Designing a minibinder against carbon monoxide dehydrogenase subunit G

Target, carbon monoxide dehydrogenase subunit G from Paracoccaceae: MNLTTRTRLDDCPADIYARLSDPARLAHLNDSMQVIPTDPDAWTVKAQMNGADVEADLVCTVREAPDRLIYQATAQGLVITLEFVLSEEGDGTDLTVVLDFAGASMKGKMLMQGLKLMAPKMQTGLDKMVYKLARPT

Starting minibinder: EEEEEEELTEEEREIVEVIKELFEEVLRFLRFFSPSFDEDAYPDDKEFRKSISLETRKKILRALLEAYQPDYGINFSPEKIDRLAAILLRRQAQ

In silico complex, binder last:
Amino acid sequence: MNLTTRTRLDDCPADIYARLSDPARLAHLNDSMQVIPTDPDAWTVKAQMNGADVEADLVCTVREAPDRLIYQATAQGLVITLEFVLSEEGDGTDLTVVLDFAGASMKGKMLMQGLKLMAPKMQTGLDKMVYKLARPT
Amino acid sequence: EEEEEEELTEEEREIVEVIKELFEEVLRFLRFFSPSFDEDAYPDDKEFRKSISLETRKKILRALLEAYQPDYGINFSPEKIDRLAAILLRRQAQ
Repeated sequence: MNLTTRTRLDDCPADIYARLSDPARLAHLNDSMQVIPTDPDAWTVKAQMNGADVEADLVCTVREAPDRLIYQATAQGLVITLEFVLSEEGDGTDLTVVLDFAGASMKGKMLMQGLKLMAPKMQTGLDKMVYKLARPT
Repeated sequence: EEEEEEELTEEEREIVEVIKELFEEVLRFLRFFSPSFDEDAYPDDKEFRKSISLETRKKILRALLEAYQPDYGINFSPEKIDRLAAILLRRQAQ
């Protein structure tokens, strides 16, 4: 499953890239979420929801400042890829964000069938996440 | 009818529990990626679940049941899929 958002931002690519290059900003998406460094380009993302722990391994696989960032997360047999592509547009930035979900196990493939039915809700979530992550603190 | 919905074979009970867990994981992923720009929109899991209509929940449960069948060599009739989905919906309300 592949979701894409394109938006124009007033800040230059270097400023946008700097904001997107800090995964600790993901903690602003949910008060119960933690982003814990494990290695220079790797993190554990944890969230607790009604006593159930949700955990994902997050890595940054591509850092091409100020043009491109790629993150990959793995959880529950899913591989989740988040790509940011930034290009100059006048005095601002043309930002493309691609979110991809792939089933890497039998369980992950089954989860994908349920998640596909929620694609409009997930698209809204991507749009708001990008808005929140790309704007100034 | 409703009485038959409660008399599941052992195989059917196992499948219902597997689908129940898969459904819970779908909901956890959706909440994790939920638009929480408005932090008060979904303050807890109960409020998030209310935001998903019963019709949408039924569609997800059917999709999970249908996906389970080919991978595990099971062939339920559409009527049985509907019955198992109804049982799963009732158990969510608890």

Every structure here, and every verdict on whether binding rises, falls or holds, is computed rather than measured.

1. In which direction, if any, does binding move in the E25G/R31N/P35D/E39W variant? Downward, by prediction, so the starting design remains the current lead. In the binder's first helix, Gly25 gives up glutamate's salt bridge to target Lys107 and most of its packing against Gln76 and Leu111, while Asn31 only grazes target Met49. In the following loop, Asp35 trades proline's packing for a hydrogen bond to target Asn30, and Trp39 reaches target Lys132. The losses may outweigh the gains, but no single edit can be blamed.

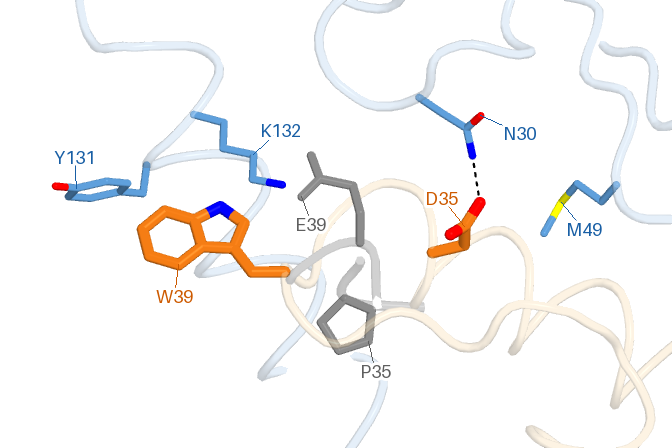
P35D and E39W near target Asn30, Met49, Tyr131 and Lys132, with the old binder laid onto the new pose, old side chains gray, new ones orange and target residues blue. Dashes in these pictures mark polar contacts in a single prediction; a bond that most other predictions lack is treated as absent in the text.

2. Imagine a binder that differs from the current lead only by R31Y/Y68I. How would its affinity compare? It is predicted to be comparable, and neither edit is kept. Binder Tyr31 rests on target Met49 as arginine did, and Ile68, in the binder's third helix, takes over tyrosine's contact with target Met110. Methionine is flexible, which may let it accommodate differently shaped partners.

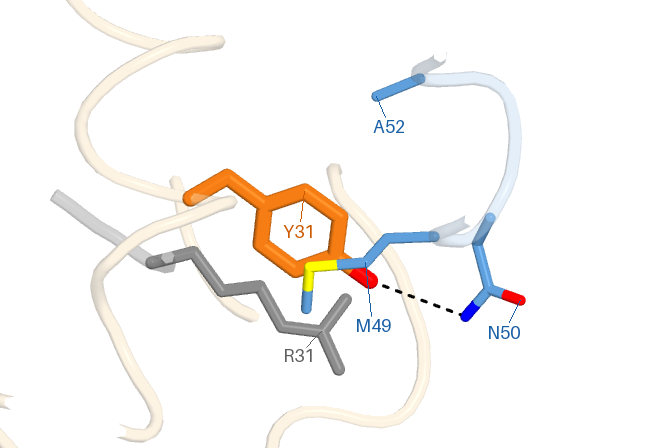
R31Y beside target Met49, Asn50 and Ala52.

3. What happens to binding in the D71V variant? It is expected to go up, and this becomes the current lead. Position 71, in the binder's third helix, lies against target Met106 either way, but valine offers that greasy side chain a hydrocarbon surface in place of a charge, probably a better match. Nearby, binder Ala63 and Ala67 gain contacts with target Gln113 and Met110, respectively.

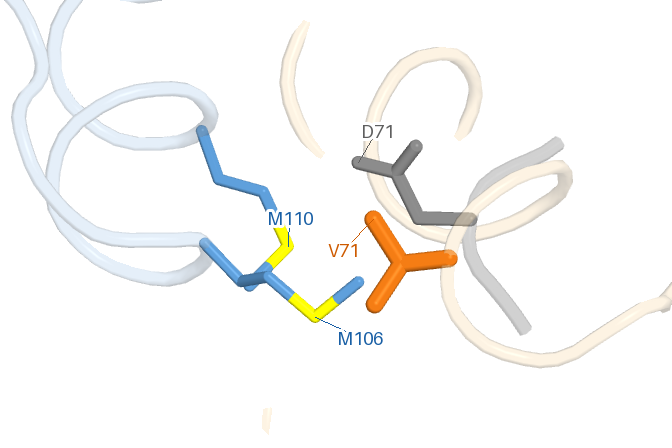
D71V beside target Met106 and Met110.

4. Is F32K a good idea or a bad one? A bad one: predicted binding drops, and the edit is discarded. Phe32, in the binder's first helix, sits among target Met33, Ala47, Met49 and Val54, and lysine keeps only the last two. Placing a charge in this nonpolar patch, while covering less of it, is the likely cost.

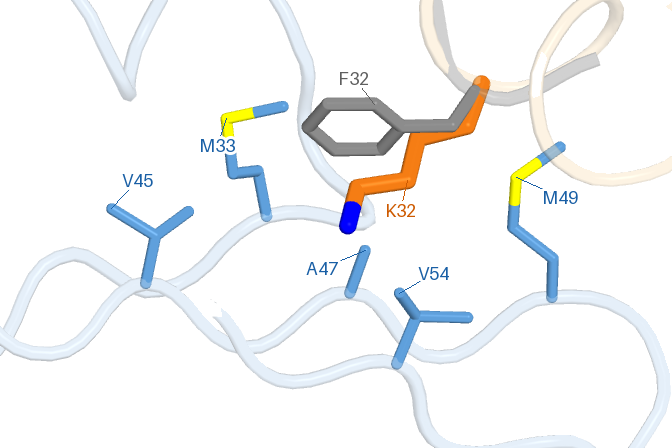
F32K among target Met33, Val45, Ala47, Met49 and Val54.

5. Does S51Q push binding in either direction? The prediction shows no real change, so the current lead stands. Ser51, in the binder's second helix, only brushes target Lys121, and glutamine finds no lasting partner. Exchanging polar side chains at the fringe seems to matter little.

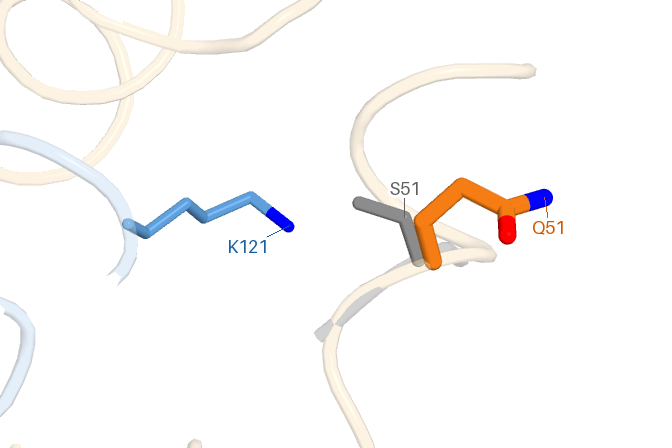
S51Q near target Lys121.

6. Suppose the current lead carries L22V/E39R/I52M/I60K. How does its affinity compare? It is predicted to be far lower, and all four edits are dropped. The complex cannot be modelled reliably, so only the old contacts offer clues. Binder Leu22 lies against target Lys107, Met110 and Leu111, and binder Glu39 sits near the like charge of target Asp31. Binder Ile52 and Ile60 both meet target Met118, with Ile60 also reaching target Leu117. Shrinking Leu22 and charging position 60 could spoil hydrophobic packing, though the effects cannot be separated.

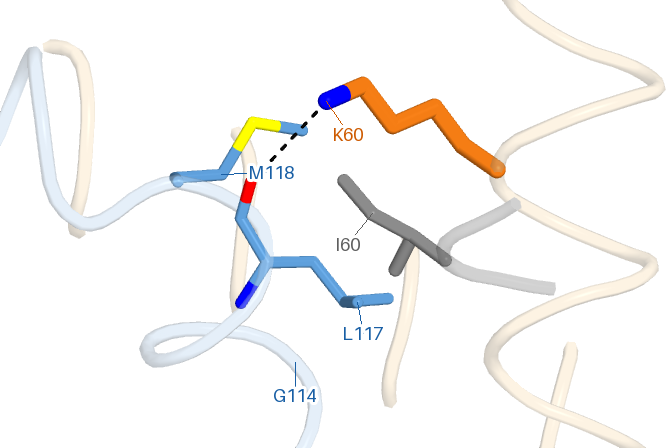
I60K with target Gly114, Leu117 and Met118.

7. What becomes of binding with L22Y/F32W? It is expected to stay put, and the current lead is unchanged. Binder Tyr22 keeps target Lys107 and Met110 but loses Leu111. Binder Trp32 merely skims target Ala47 and Met49, in the patch where phenylalanine nestled. New contacts elsewhere, including binder Leu64 against target Met110, may compensate, but the larger rings bring no net benefit.

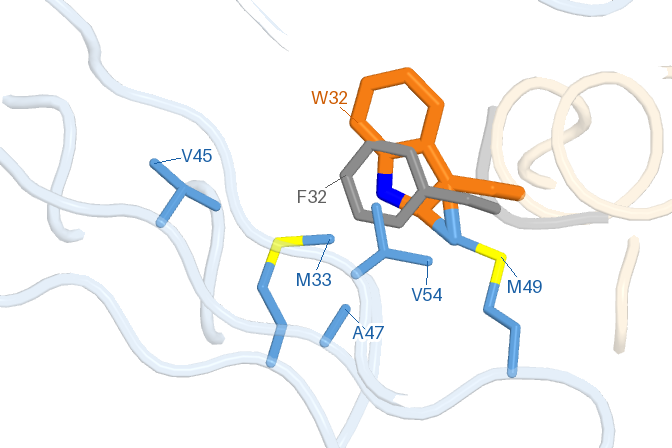
F32W among target Met33, Val45, Ala47, Met49 and Val54.

8. How about F37L/L64V: good or bad for binding? Bad, with a large predicted drop, so neither edit survives. Phe37, in the binder's loop, has no stable target contact in the current lead, and leucine just grazes target Lys132. Binder Leu64 lightly touches target Met110, Leu111 and Gly114, and valine loses Leu111. These small differences do not explain the result; perhaps the larger side chains support the binder's own fold.

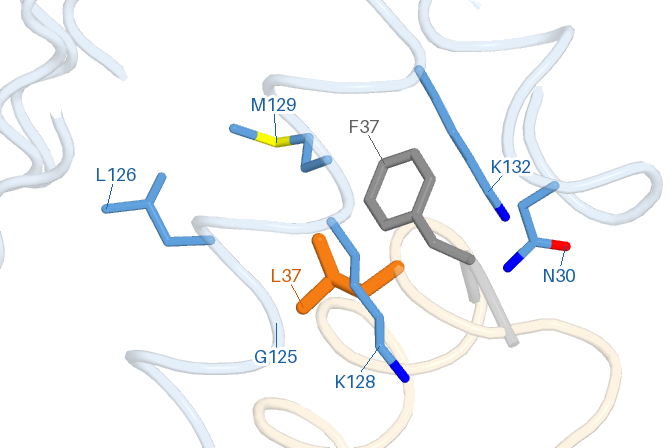
F37L near target Asn30, Gly125, Leu126, Lys128, Met129 and Lys132.

9. Which way does binding go with R31W/A41N? Upward, as computed, making this the current lead. Binder Trp31 replaces arginine against target Met49, and a broad aromatic ring generally suits methionine. In the binder's loop, Asn41 forms a hydrogen bond to target Asp31, where alanine had no partner. Binder Phe33, Ser36 and Phe37 also gain contacts, while a few others lapse. Either edit, or both, could be responsible.

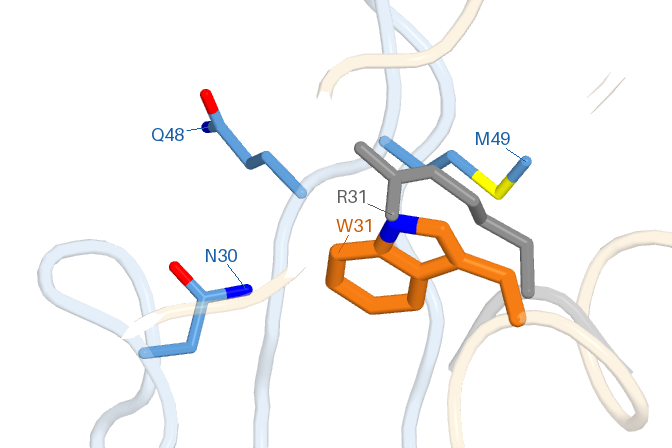
R31W beside target Asn30, Gln48 and Met49.

10. Picture the current lead with E25S/V26L/F29V/P70K. Where would its affinity stand? Higher, by prediction, and all four edits carry forward. Binder Ser25 replaces the salt bridge with hydrogen bonds to target Gln76 and Lys107, which the earlier glycine had no side chain to make. Binder Leu26 reaches beyond target Gly114 to Leu115. The smaller Val29 loses target Ala75 but retains Gln76, Leu78 and Leu115, while binder position 70 stays out of contact. The first helix plausibly fits better overall, though the credit belongs to the group.

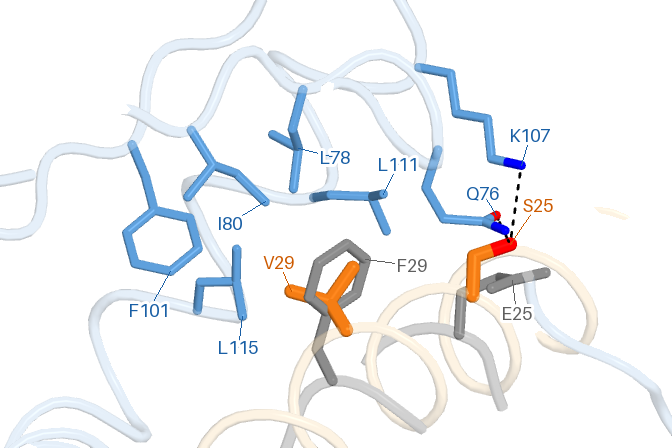
F29V and E25S among target Gln76, Leu78, Ile80, Phe101, Lys107, Leu111 and Leu115.

11. What does K59E do to binding? It is expected to leave it about the same, and the edit is not adopted. Lysine and glutamate alike only brush target Leu117 from the binder's third helix, so charge here seems unimportant. A salt bridge appears between binder Glu39 and target Lys132, without evident benefit.

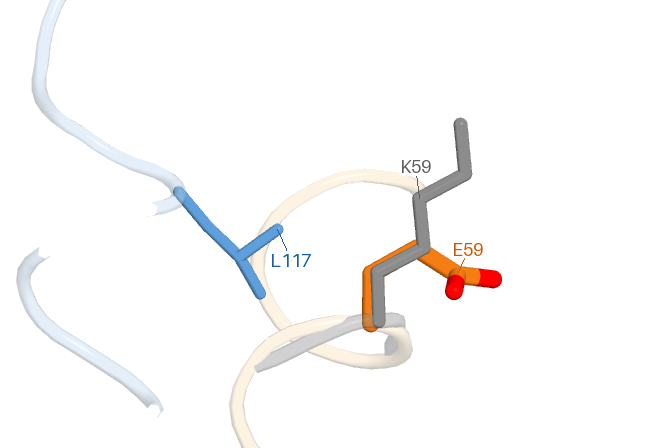
K59E near target Leu117.

12. Is P35L a good move or a bad one? A good one: modelled affinity rises, giving a new current lead. In the binder's loop, proline touches target Lys121 and Thr124, whereas leucine keeps only Lys121, so local contacts do not explain the gain. Removing proline's backbone constraint may let the neighbouring helix settle, since binder Val29 now reaches target Phe101, and binder Phe33 gains target Ala73 and Ala75 while losing Leu99.

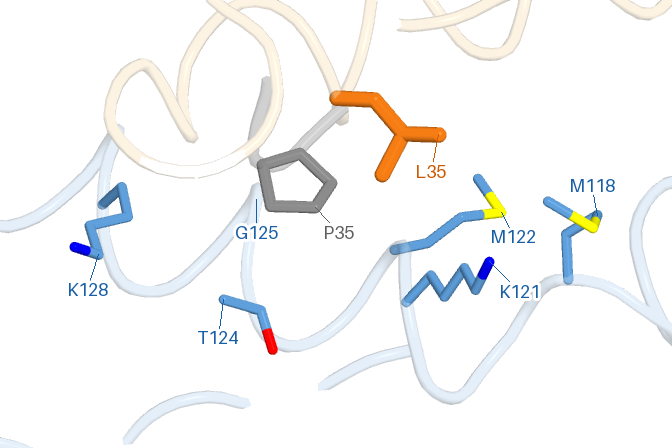
P35L near target Met118, Lys121, Met122, Thr124, Gly125 and Lys128.

13. For R49L, what is the direction of any change? Downward: predicted binding deteriorates, and arginine stays. Arg49, in the binder's second helix, hardly reaches target Asn50, and leucine makes no lasting contact. Yet the binder shifts on the target, and despite some new contacts, its Val29 loses target Phe101 and Leu115 and its Arg28 loses target Val54. Arg49 may therefore help position the interface indirectly.

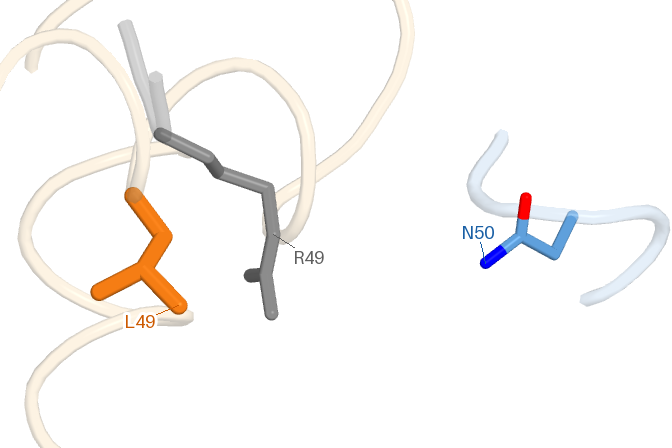
R49L near target Asn50.

14. Take a version differing only by F32L/E39D. How would its affinity compare? It is computed to be roughly unchanged, so the current lead holds. Binder Leu32 keeps target Val54 but loses Met33 and Ala47, and the shorter Asp39 loses the salt bridge to target Lys132. A new hydrogen bond from binder Trp31 to the backbone of target Gln48 may offset this. Taken with lysine and tryptophan, leucine suggests that nonpolar character matters more than exact shape at position 32.

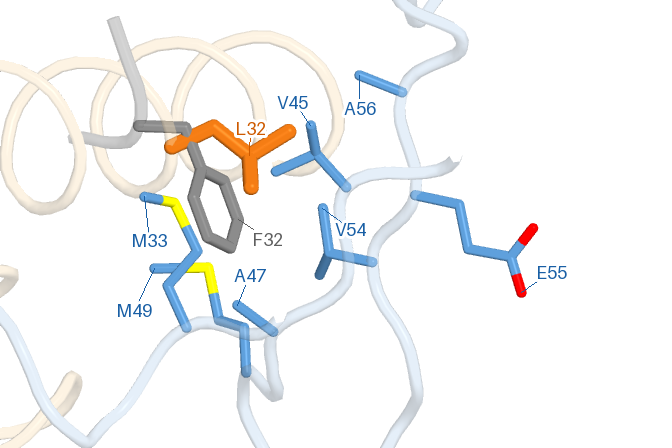
F32L among target Met33, Val45, Ala47, Met49, Val54, Glu55 and Ala56.

15. What happens to binding in the D38W/Y68M variant? It is expected to go down, and the pair is set aside. In the binder's loop, Asp38 lies against target Lys128, whereas tryptophan meets target Lys121, Met122 and Gly125. Binder Met68 preserves the contact with target Met110. Meanwhile binder Val29 loses target Phe101 and Leu115, so the bulky ring may gain its contacts at the first helix's expense, although Y68M could also contribute.

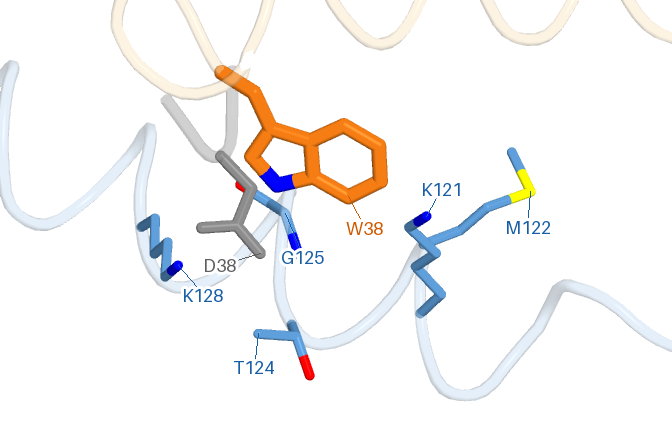
D38W near target Lys121, Met122, Thr124, Gly125 and Lys128.

16. Would L30D be good or bad for binding? Bad: predicted affinity falls, and leucine is retained. From the binder's first helix, Leu30 presses against target Leu115, Met118 and Met122. Aspartate keeps only Met118 of these and forms a salt bridge with target Lys121, while binder Val29 and Phe32 also lose contacts. The ion pair apparently cannot repay the lost hydrophobic packing.

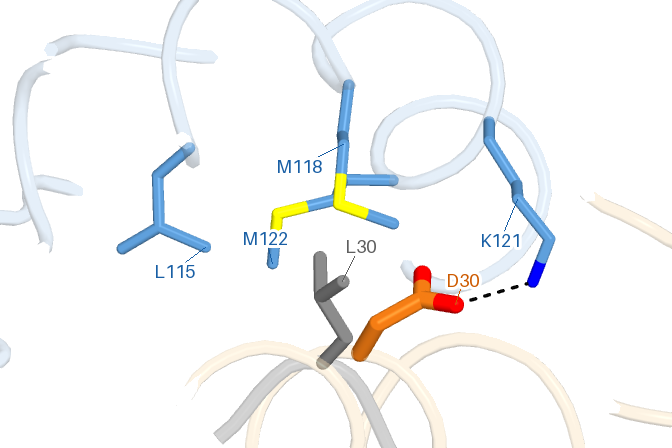
L30D among target Leu115, Met118, Lys121 and Met122.

The best design overall is variant 12, which carries E25S/V26L/F29V/R31W/P35L/A41N/P70K/D71V. It is predicted to bind far better than the start, with a confidently modelled interface.

Its sequence: EEEEEEELTEEEREIVEVIKELFESLLRVLWFFSLSFDEDNYPDDKEFRKSISLETRKKILRALLEAYQKVYGINFSPEKIDRLAAILLRRQAQ

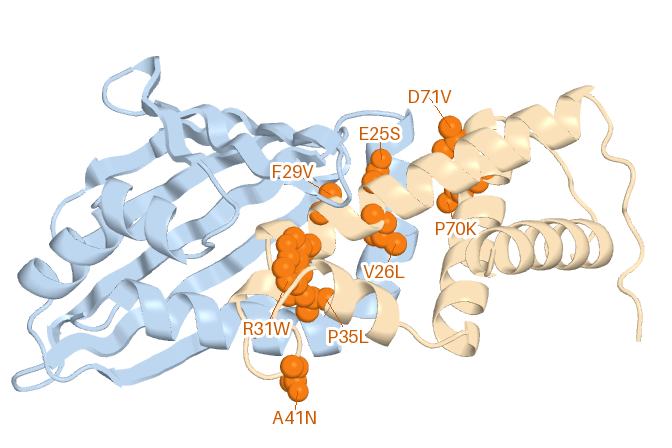
The final complex, with the target pale blue, the binder pale orange and side chains that differ from the start shown as orange spheres.

What, then, does this target want from a binder? The predictions favor a hydrophobic face on the first helix: aliphatic residues at 26, 29 and 30 around target Leu115, Phe33 against target Ile80 and Phe101, and a nonpolar residue at 32 by target Val54. Beside these, the favored combinations put a small hydrogen-bonding serine at 25 and tryptophan at 31. Target Met106 and Met110 are covered by the binder's Leu22, Tyr68, Val71 and Tyr72, with valine preferred to aspartate at 71. In the loop, leucine is preferred to proline at 35, and acidic residues at 38 to 40 face target Lys128 and Lys132.

The predictions disfavor charge in the hydrophobic face, as with Asp30 or Lys32, even when a salt bridge results. They also counsel caution in replacing binder Arg49, or Phe37 and Leu64 together, because residues that scarcely meet the target may still hold the interface in place.